Side-chain swaps in an antibody Fv against a Blautia HPr protein

The surface this Fv covers on its target, an HPr family phosphocarrier protein from Blautia, is built around helices rich in leucine, isoleucine and valine. Loops and strands add a more polar border, with several aspartates. All structures and binding effects here are computed predictions, not measurements.

Target sequence: MTTANKTIKINDIEAAKKLVSAAVRCPFDIDIVSKGKIFIDAKSILGVLSLGIEEPLELKYEGYDENFESIVSSMLS

Starting Fv: VH: QVQLVQSGAEVKKPGASVKVSCKASGYTFTDYSIHWVRQAPGQGLEWMGYISHDGTRRNYHQNFKDRVTMTRDTSISTAYMELSRLRSDDTAVYYCARHGDYTYDEPGFEPWGQGTTVTVSS VL: DIVMSQSPSSLSASVGDRVTITCKSSQSLYLSLVRKSVLAWYQQKPGKSPKLLIYWASNLYSGVPDRFSGSGSGTDFTLTISSLQPEDFATYYCQQLQPTVTFGQGTKLEIK

Here is the predicted structure of the unmutated complex.
């Protein structure tokens, strides 16, 4: 099982919606780590919307989904 | 019409378990999470937890995490909440409520089920 | 848990009165990406399930009479009924939705 640890930024509502929409289709948990210690469920739109504009975020998950990887690649910081 | 219809009232003894069902209709069941909220007689609303739209994530309030299990069966559009090791202070009306996991348009619980009264003989 | 504190716990008012109910959260409910606070208000009549009145602190849910309004941001919120009607006799709850859910303790509104 491959562990992914990527850094992204979410700068508007549309980016948040795209990330959540892709995440909810994944059969594995996807966590966003804010400020190194706050874990947010990437499948929760309200959780994701609570994140700061321009805030660097860590994505953490174990698994692979082609569509999700495509969406994440557009958000890499 | 969008609605949630819950199973009927239950009377239980201390130490038993109860499983309440919540059948959804009028919307795409797998697009929404289901939350469970209870209300003891004369008291306010107490959030118990939720199960995500696809069932892959469950989040239980710390007061219930060791005794509650939330599941869903998409083939019959039904969610379940099971509470074990019942005590007399678990006597309450138990509600299911719909919430959108990935929509932000109208964040809130709507609709709610009609409620299921669970009485634990004290 | 985010604590939601409502005030008052109960009140009595006459038909036609303007009524205000306040709700304070123990931490900010403001979401910077949407520039709104995630706070909902519910009405519950005796023997009935709650009904959504307000979302995003100030947005009126479909079908809710416009005498209901919500205001506030961050930690301090208010539900207002501009001209109280007999059918508004109920208990009102505020709710935060993040990261877990908590409700205020409720405000019981009685009509004189």

Numbering is sequential along each chain and follows no antibody scheme. Numbered binder residues always carry VH or VL, and the rest belong to the target. Each round modifies the incumbent, meaning the best design so far.

Round 1 swaps VH Tyr50 to Phe in CDR-H2, where the tyrosine only grazes target Asp41. Applied to this binder, the swap is predicted to be neutral for binding. The phenylalanine has no steady contact, which suggests that the hydroxyl and its brush with the acid add little. The starting design stays.

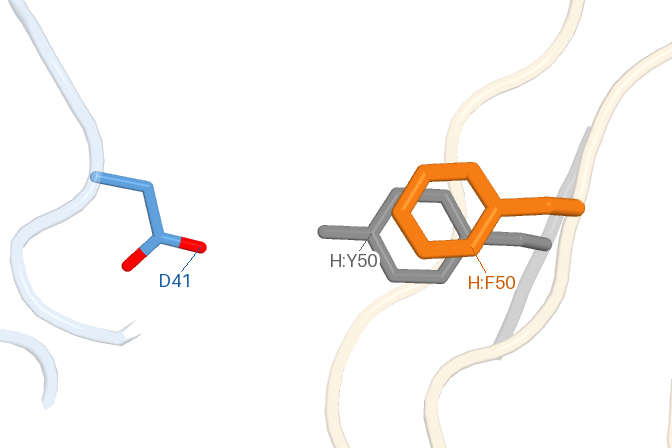
VH Tyr50 to Phe near Asp41, with the old side chain in gray, the new one in orange and the target in blue. Here and below, any dashes link polar atoms that lie close in one sampled model; only those that persist from model to model count as bonds in the text.

Round 2 changes VH Tyr104 to Arg in CDR-H3. The ring lies against target Ile13, Lys17 and Leu49. On the incumbent, this is modelled as binding-neutral and is not kept. The arginine just reaches Ile45, but VH His99 gains contact with Leu46, VL Leu33 meets Leu51, and VL Ser32 hydrogen-bonds to the Ile53 backbone. These gains may offset the lost ring.

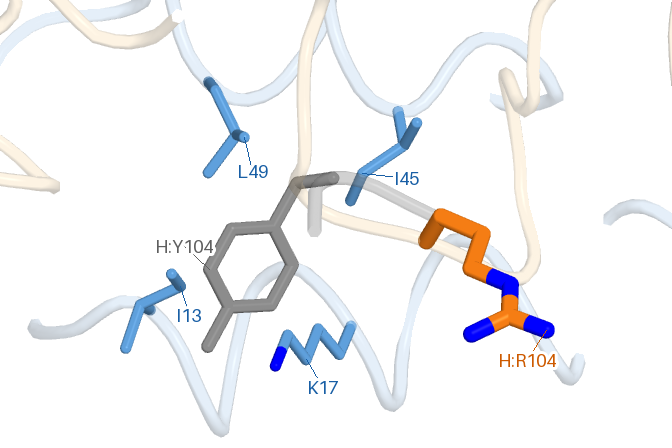
VH Tyr104 to Arg, with target Ile13, Lys17, Ile45 and Leu49.

Round 3 takes VH His99 to Pro, at a CDR-H3 position that lightly touches target Leu46. The variant is predicted to bind about as strongly as the incumbent, which stays. Proline makes no lasting contact, the backbone hydrogen bond from VH Asp101 to Ile45 disappears, and VL Trp56 leaves Leu46, while VL Ser32 picks up Ile53. The contacts don't readily explain why those losses cost so little.

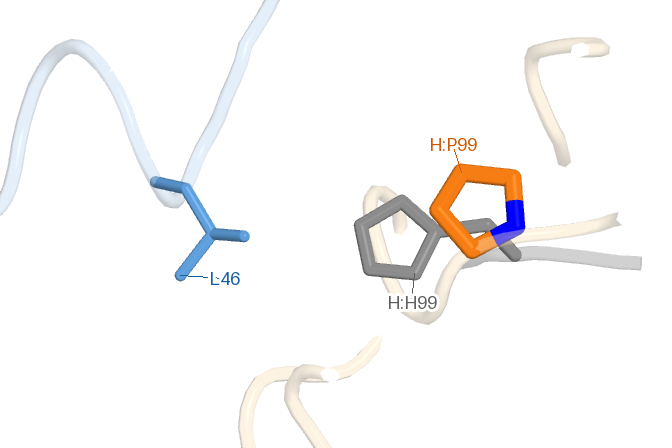
VH His99 to Pro beside target Leu46.

Round 4 swaps VL Leu31 to Phe in CDR-L1, where the leucine rests on target Leu49 and Ser50. Binding is expected to be neither stronger nor weaker, so leucine remains. The ring keeps both partners and adds Leu46, and VL Ser32 meets Ile53. Apparently leucine already supplies most of the useful burial here.

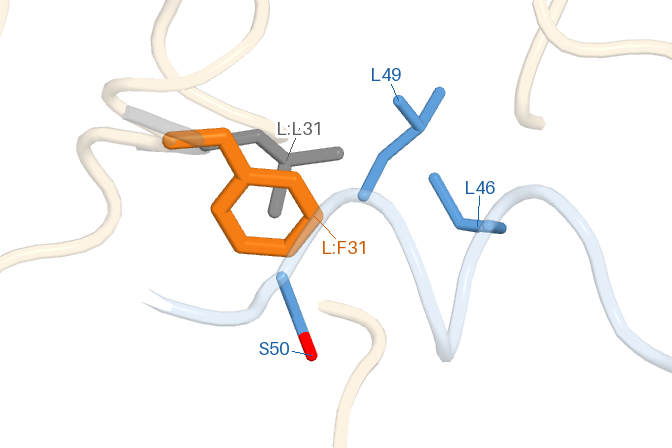
VL Leu31 to Phe, with target Leu46, Leu49 and Ser50.

Round 5 tries VL Leu31 to Ile, again starting from contacts with target Leu49 and Ser50. The prediction is neutral, and the incumbent stands. Isoleucine holds the same partners, though VL Val34 loses Ile13. The site seems to accept nonpolar side chains of different shapes.

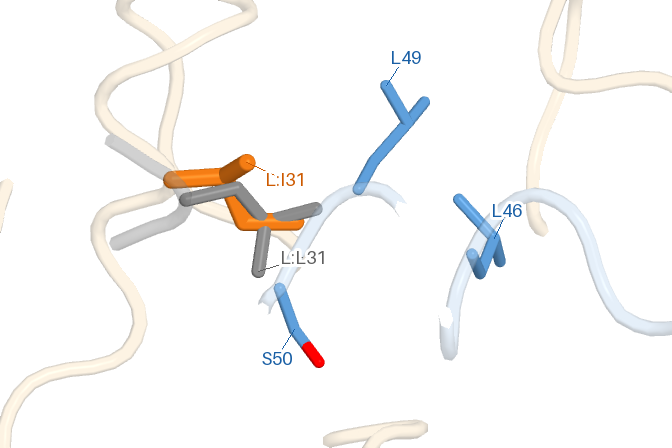
VL Leu31 to Ile, with target Leu46, Leu49 and Ser50.

Round 6 pairs VL Val34 to Phe in CDR-L1 with VL Gln98 to Leu in CDR-L3. The valine sits against target Ile13 and Leu49, and the glutamine hydrogen-bonds to Ser50. Together the swaps are computed to disfavor binding, and both are dropped. The variant cannot be placed reliably on the target, so its contacts are unknown. Crowding by the ring or loss of the hydrogen bond could be responsible, but this round cannot separate them.

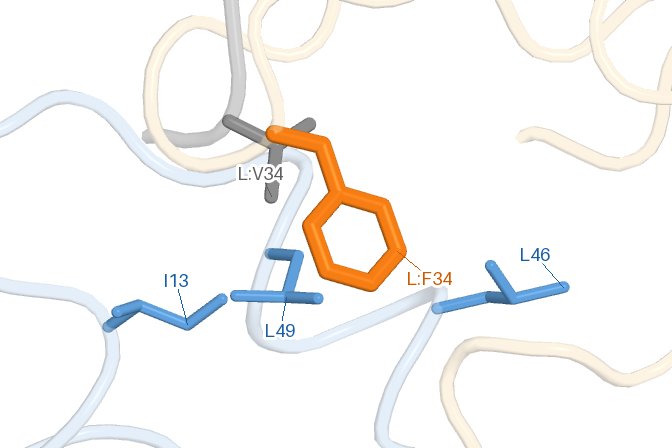
VL Val34 to Phe, with target Ile13, Leu46 and Leu49.

Round 7 combines VH Thr56 to Arg in CDR-H2 with VL Val38 to Pro in CDR-L1. The threonine skims target Asp29 and Lys43, while the valine leans on Leu46. This variant is predicted to bind more strongly and becomes the incumbent. The arginine lies along Pro27 and Phe28 and hydrogen-bonds to the Pro27 backbone, although its charge sits close to the likewise positive Lys43. The proline only grazes Leu46. Arginine's reach or proline's stiffening of the loop might help, but neither can take the credit alone.

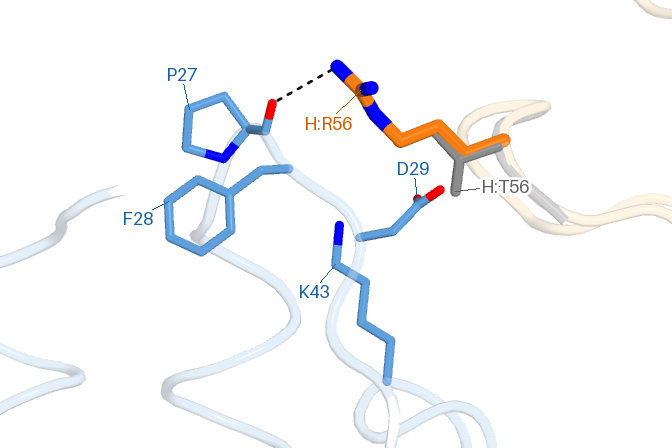
VH Thr56 to Arg, with the old binder laid onto the new pose, near target Pro27, Phe28, Asp29 and Lys43.

Round 8 changes VH Gly100 to Gln, at a CDR-H3 position without a stable target contact. There is reason to expect stronger binding, and the swap is carried forward. The glutamine has no steady contact either, but VH Tyr104 now also reaches Ile45. The benefit is probably indirect, perhaps because replacing a flexible glycine restricts the loop's shapes.

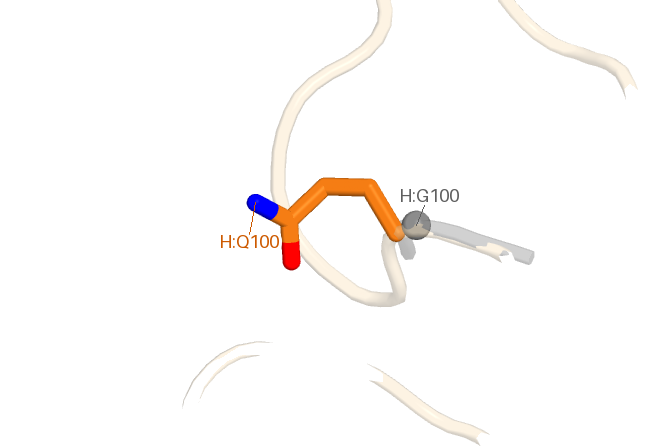
VH Gly100 to Gln, with no target residue close enough to draw.

Round 9 swaps VL Ser32 to Gly in CDR-L1 and VL Pro99 to Val in CDR-L3. The serine contacts target Ile53, and the proline sits over Gly47. The pair is predicted to be detrimental and is discarded. Glycine hardly reaches Ile53, and valine only brushes Ile40, Gly47 and Ser50. VH Arg57 gains a hydrogen bond to the Ile30 backbone and a salt bridge with Asp41, but looser packing and more flexible VL loops plausibly outweigh these. Either swap could be responsible.

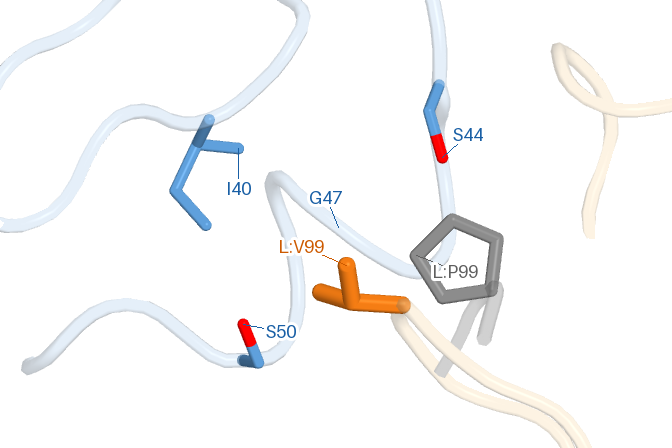
VL Pro99 to Val, with target Ile40, Ser44, Gly47 and Ser50.

Round 10 takes VL Leu33 to Gly in CDR-L1, where the leucine nestles among target Asp12, Leu49 and Ile53. In the model this strongly disfavors binding, so leucine stays. No dependable bound arrangement emerges. Glycine removes the side chain and frees the backbone, likely costing the loop a hydrophobic anchor.

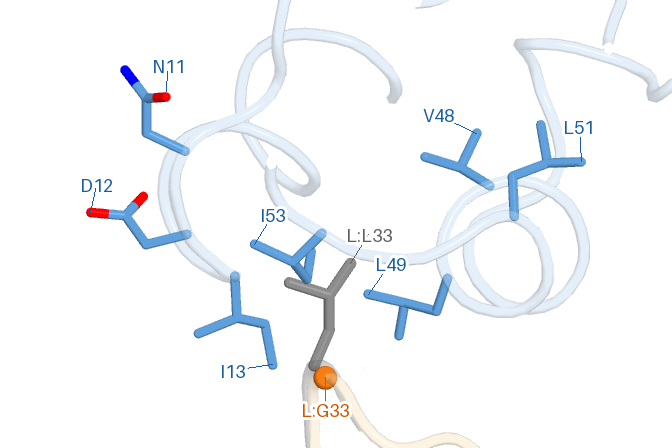
VL Leu33 to Gly, with target residues including Asn11, Asp12, Leu49 and Ile53.

Round 11 swaps VH His53 to Phe in CDR-H2. The histidine lies against target Val24 and Lys43. The variant is predicted to bind far more strongly and takes over as incumbent. Phenylalanine has the same partners, and VH Arg56 actually loses a salt bridge with Asp29. The likely gain is in chemical fit: a nonpolar ring suits valine and the hydrocarbon stem of lysine, without the cost of stripping water from histidine's nitrogens.

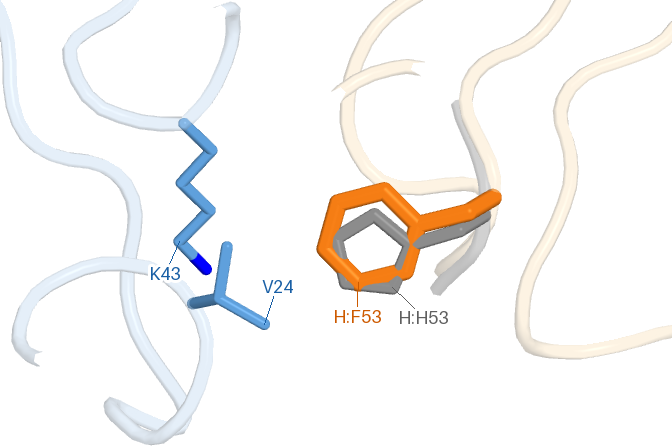
VH His53 to Phe, with target Val24 and Lys43.

Round 12 tries VL Leu31 to Tyr, with the leucine still on target Leu49 and Ser50. Binding is expected to be weaker, and the swap is rejected. Tyrosine contacts Leu46, Leu49 and Ser50, just as the tolerated phenylalanine does in round 4. That points to a poorly accommodated hydroxyl more than to ring size, although the incumbent has also changed in between.

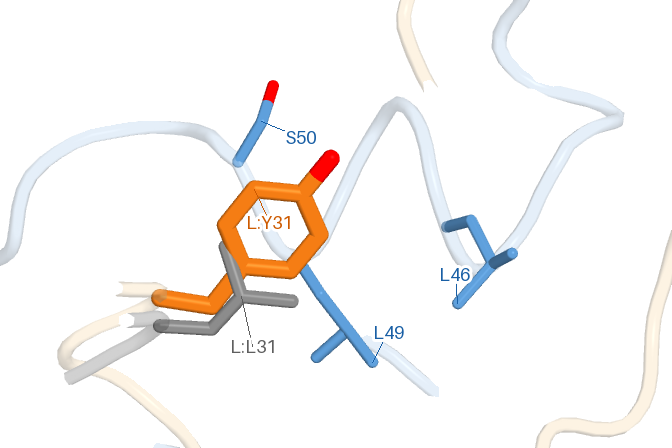
VL Leu31 to Tyr, with target Leu46, Leu49 and Ser50.

Round 13 makes the VL Gln98 to Leu swap alone. In this incumbent, the glutamine only skims target Leu46 and Ser50. The swap is predicted to be neutral and is not adopted. Leucine settles against Ser50 with no evident benefit. This casts suspicion on VL Val34 to Phe in round 6, with the caveat that the glutamine has a hydrogen bond to lose in that background.

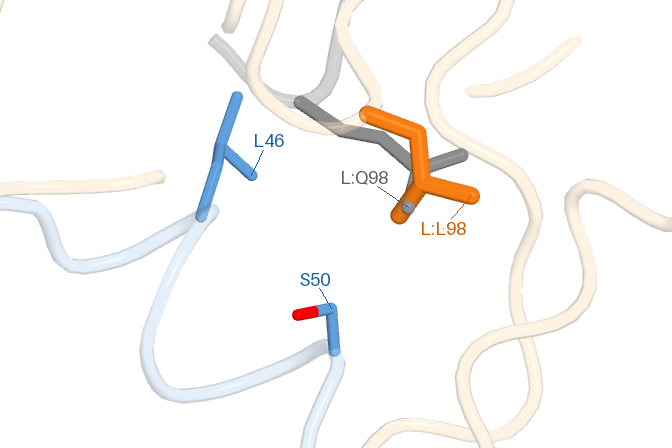
VL Gln98 to Leu, with target Leu46 and Ser50.

Round 14 changes VH Pro107 to Phe in CDR-H3, where the proline rests on target Leu46. Applied to the incumbent, it is computed to be binding-neutral, and proline stays. The larger ring meets the same leucine and finds no new partner, so the extra bulk seems to go unused.

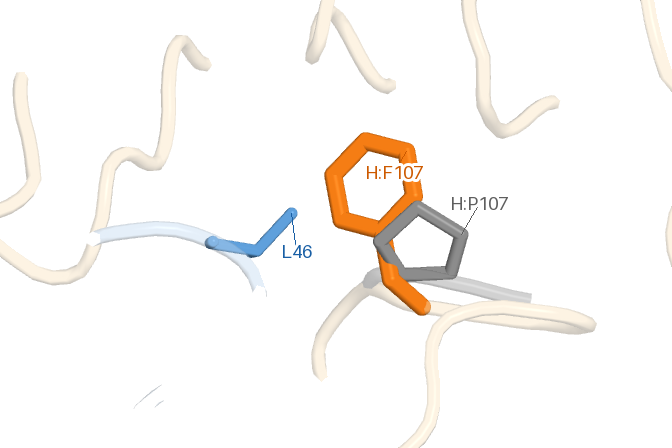
VH Pro107 to Phe beside target Leu46.

Round 15 swaps VH Asp101 to Ile and VH Tyr102 to Arg in CDR-H3. The aspartate shares a backbone-to-backbone hydrogen bond with target Ile45, and the tyrosine covers Val24. Predicted binding is far weaker than the incumbent's, so neither is kept. The backbone bond survives with isoleucine, but arginine makes only glancing contact with Val24 and Ile45. Trading a ring for a charge beside nonpolar residues is a plausible cause, though losing the aspartate may matter too.

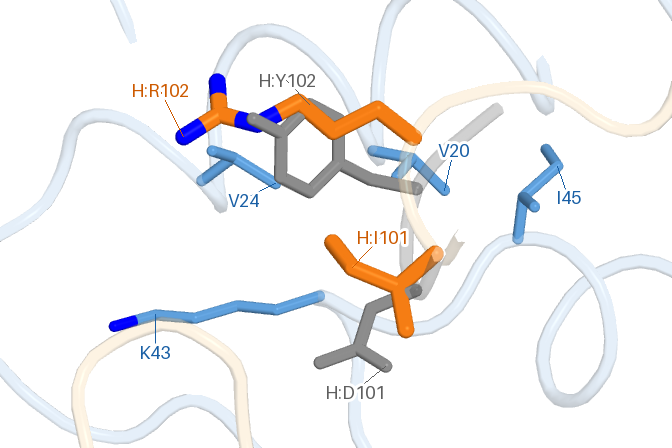
VH Asp101 to Ile and VH Tyr102 to Arg, with target Val20, Val24, Lys43 and Ile45.

Round 16 takes VH Arg57 to Lys in CDR-H2. The arginine forms a salt bridge with target Asp31 and lies against Asp41. Expected binding is about the same, and arginine is retained. Lysine reproduces both interactions, suggesting that either long, positive side chain serves this acidic edge.

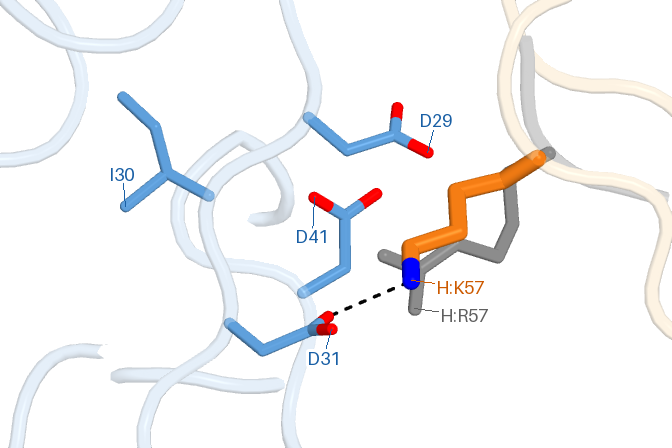
VH Arg57 to Lys, with target Asp29, Ile30, Asp31 and Asp41.

Round 17 swaps VL Leu97 to Val in CDR-L3, where the leucine presses on target Leu46. This is predicted to be detrimental to binding, and the incumbent stands. Valine still contacts Leu46, so the partners alone don't explain the drop. The shorter, beta-branched side chain may fill the space less well.

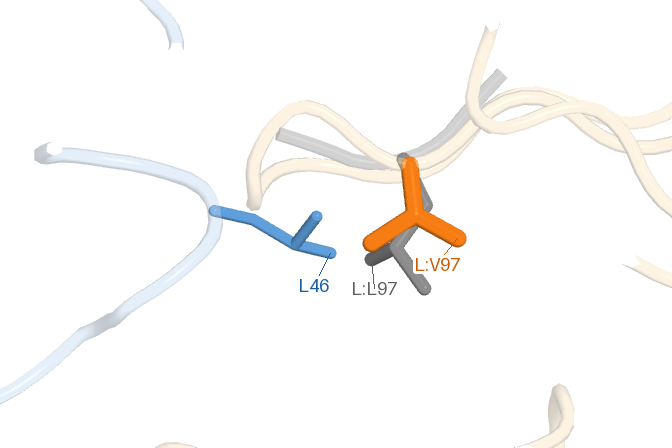
VL Leu97 to Val beside target Leu46.

Round 18 returns VH Arg56 to Thr. The arginine lies on target Pro27 and Phe28, hydrogen-bonds to the Pro27 backbone and sits near Lys43. The reversal is modelled as binding-neutral, so arginine stays. Threonine contacts Phe28 and Asp29 and hydrogen-bonds to Lys43, probably an even trade once the charge repulsion is gone. This hints that VL Val38 to Pro contributes in round 7, but that swap is never tested alone and the background now differs.

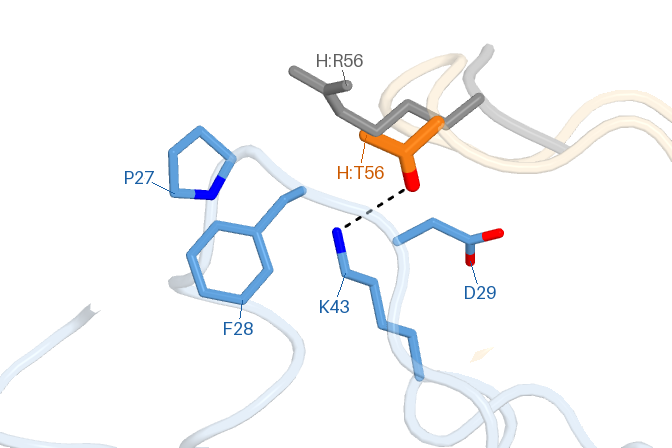
VH Arg56 to Thr, with target Pro27, Phe28, Asp29 and Lys43.

The best design overall carries VH His53 to Phe, VH Thr56 to Arg, VH Gly100 to Gln and VL Val38 to Pro. It is predicted to bind far better than the start, and its interface is modelled with confidence.

Final Fv: VH: QVQLVQSGAEVKKPGASVKVSCKASGYTFTDYSIHWVRQAPGQGLEWMGYISFDGRRRNYHQNFKDRVTMTRDTSISTAYMELSRLRSDDTAVYYCARHQDYTYDEPGFEPWGQGTTVTVSS VL: DIVMSQSPSSLSASVGDRVTITCKSSQSLYLSLVRKSPLAWYQQKPGKSPKLLIYWASNLYSGVPDRFSGSGSGTDFTLTISSLQPEDFATYYCQQLQPTVTFGQGTKLEIK

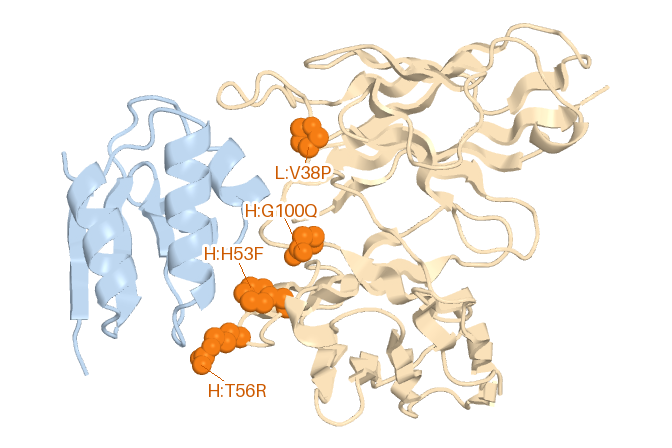
The whole final complex, with the target in pale blue, the binder in pale orange and side chains that differ from the start as orange spheres.

For this target, the predictions favor well-fitted nonpolar cover over the helices. Target Val24 takes the rings of VH Phe53, the clearest single gain, and VH Tyr102. Target Leu49 is surrounded by VL Leu31, VL Leu33, VL Val34 and VH Tyr104, though the loss of that tyrosine can be absorbed. Target Leu46 is met by VL Leu97, VL Trp56 and VH Pro107.

On the polar border, the favored design pairs VH Asp54 with target Lys43 and a positive residue at VH 57, Arg or Lys, with target Asp31. VH 56 accepts Arg or Thr. In CDR-H3, VH Asp101 bonds to target Ile45 through its backbone, and Gln is favored over Gly at VH 100 despite having no steady contact.

The predictions argue against trimming VL Leu33 or VL Leu97 and against Tyr at VL 31. They also disfavor three combinations: VH Ile101 with VH Arg102, VL Gly32 with VL Val99, and VL Phe34 with VL Leu98. Simply enlarging a nonpolar contact, as with Phe at VL 31 or VH 107, brings no predicted gain.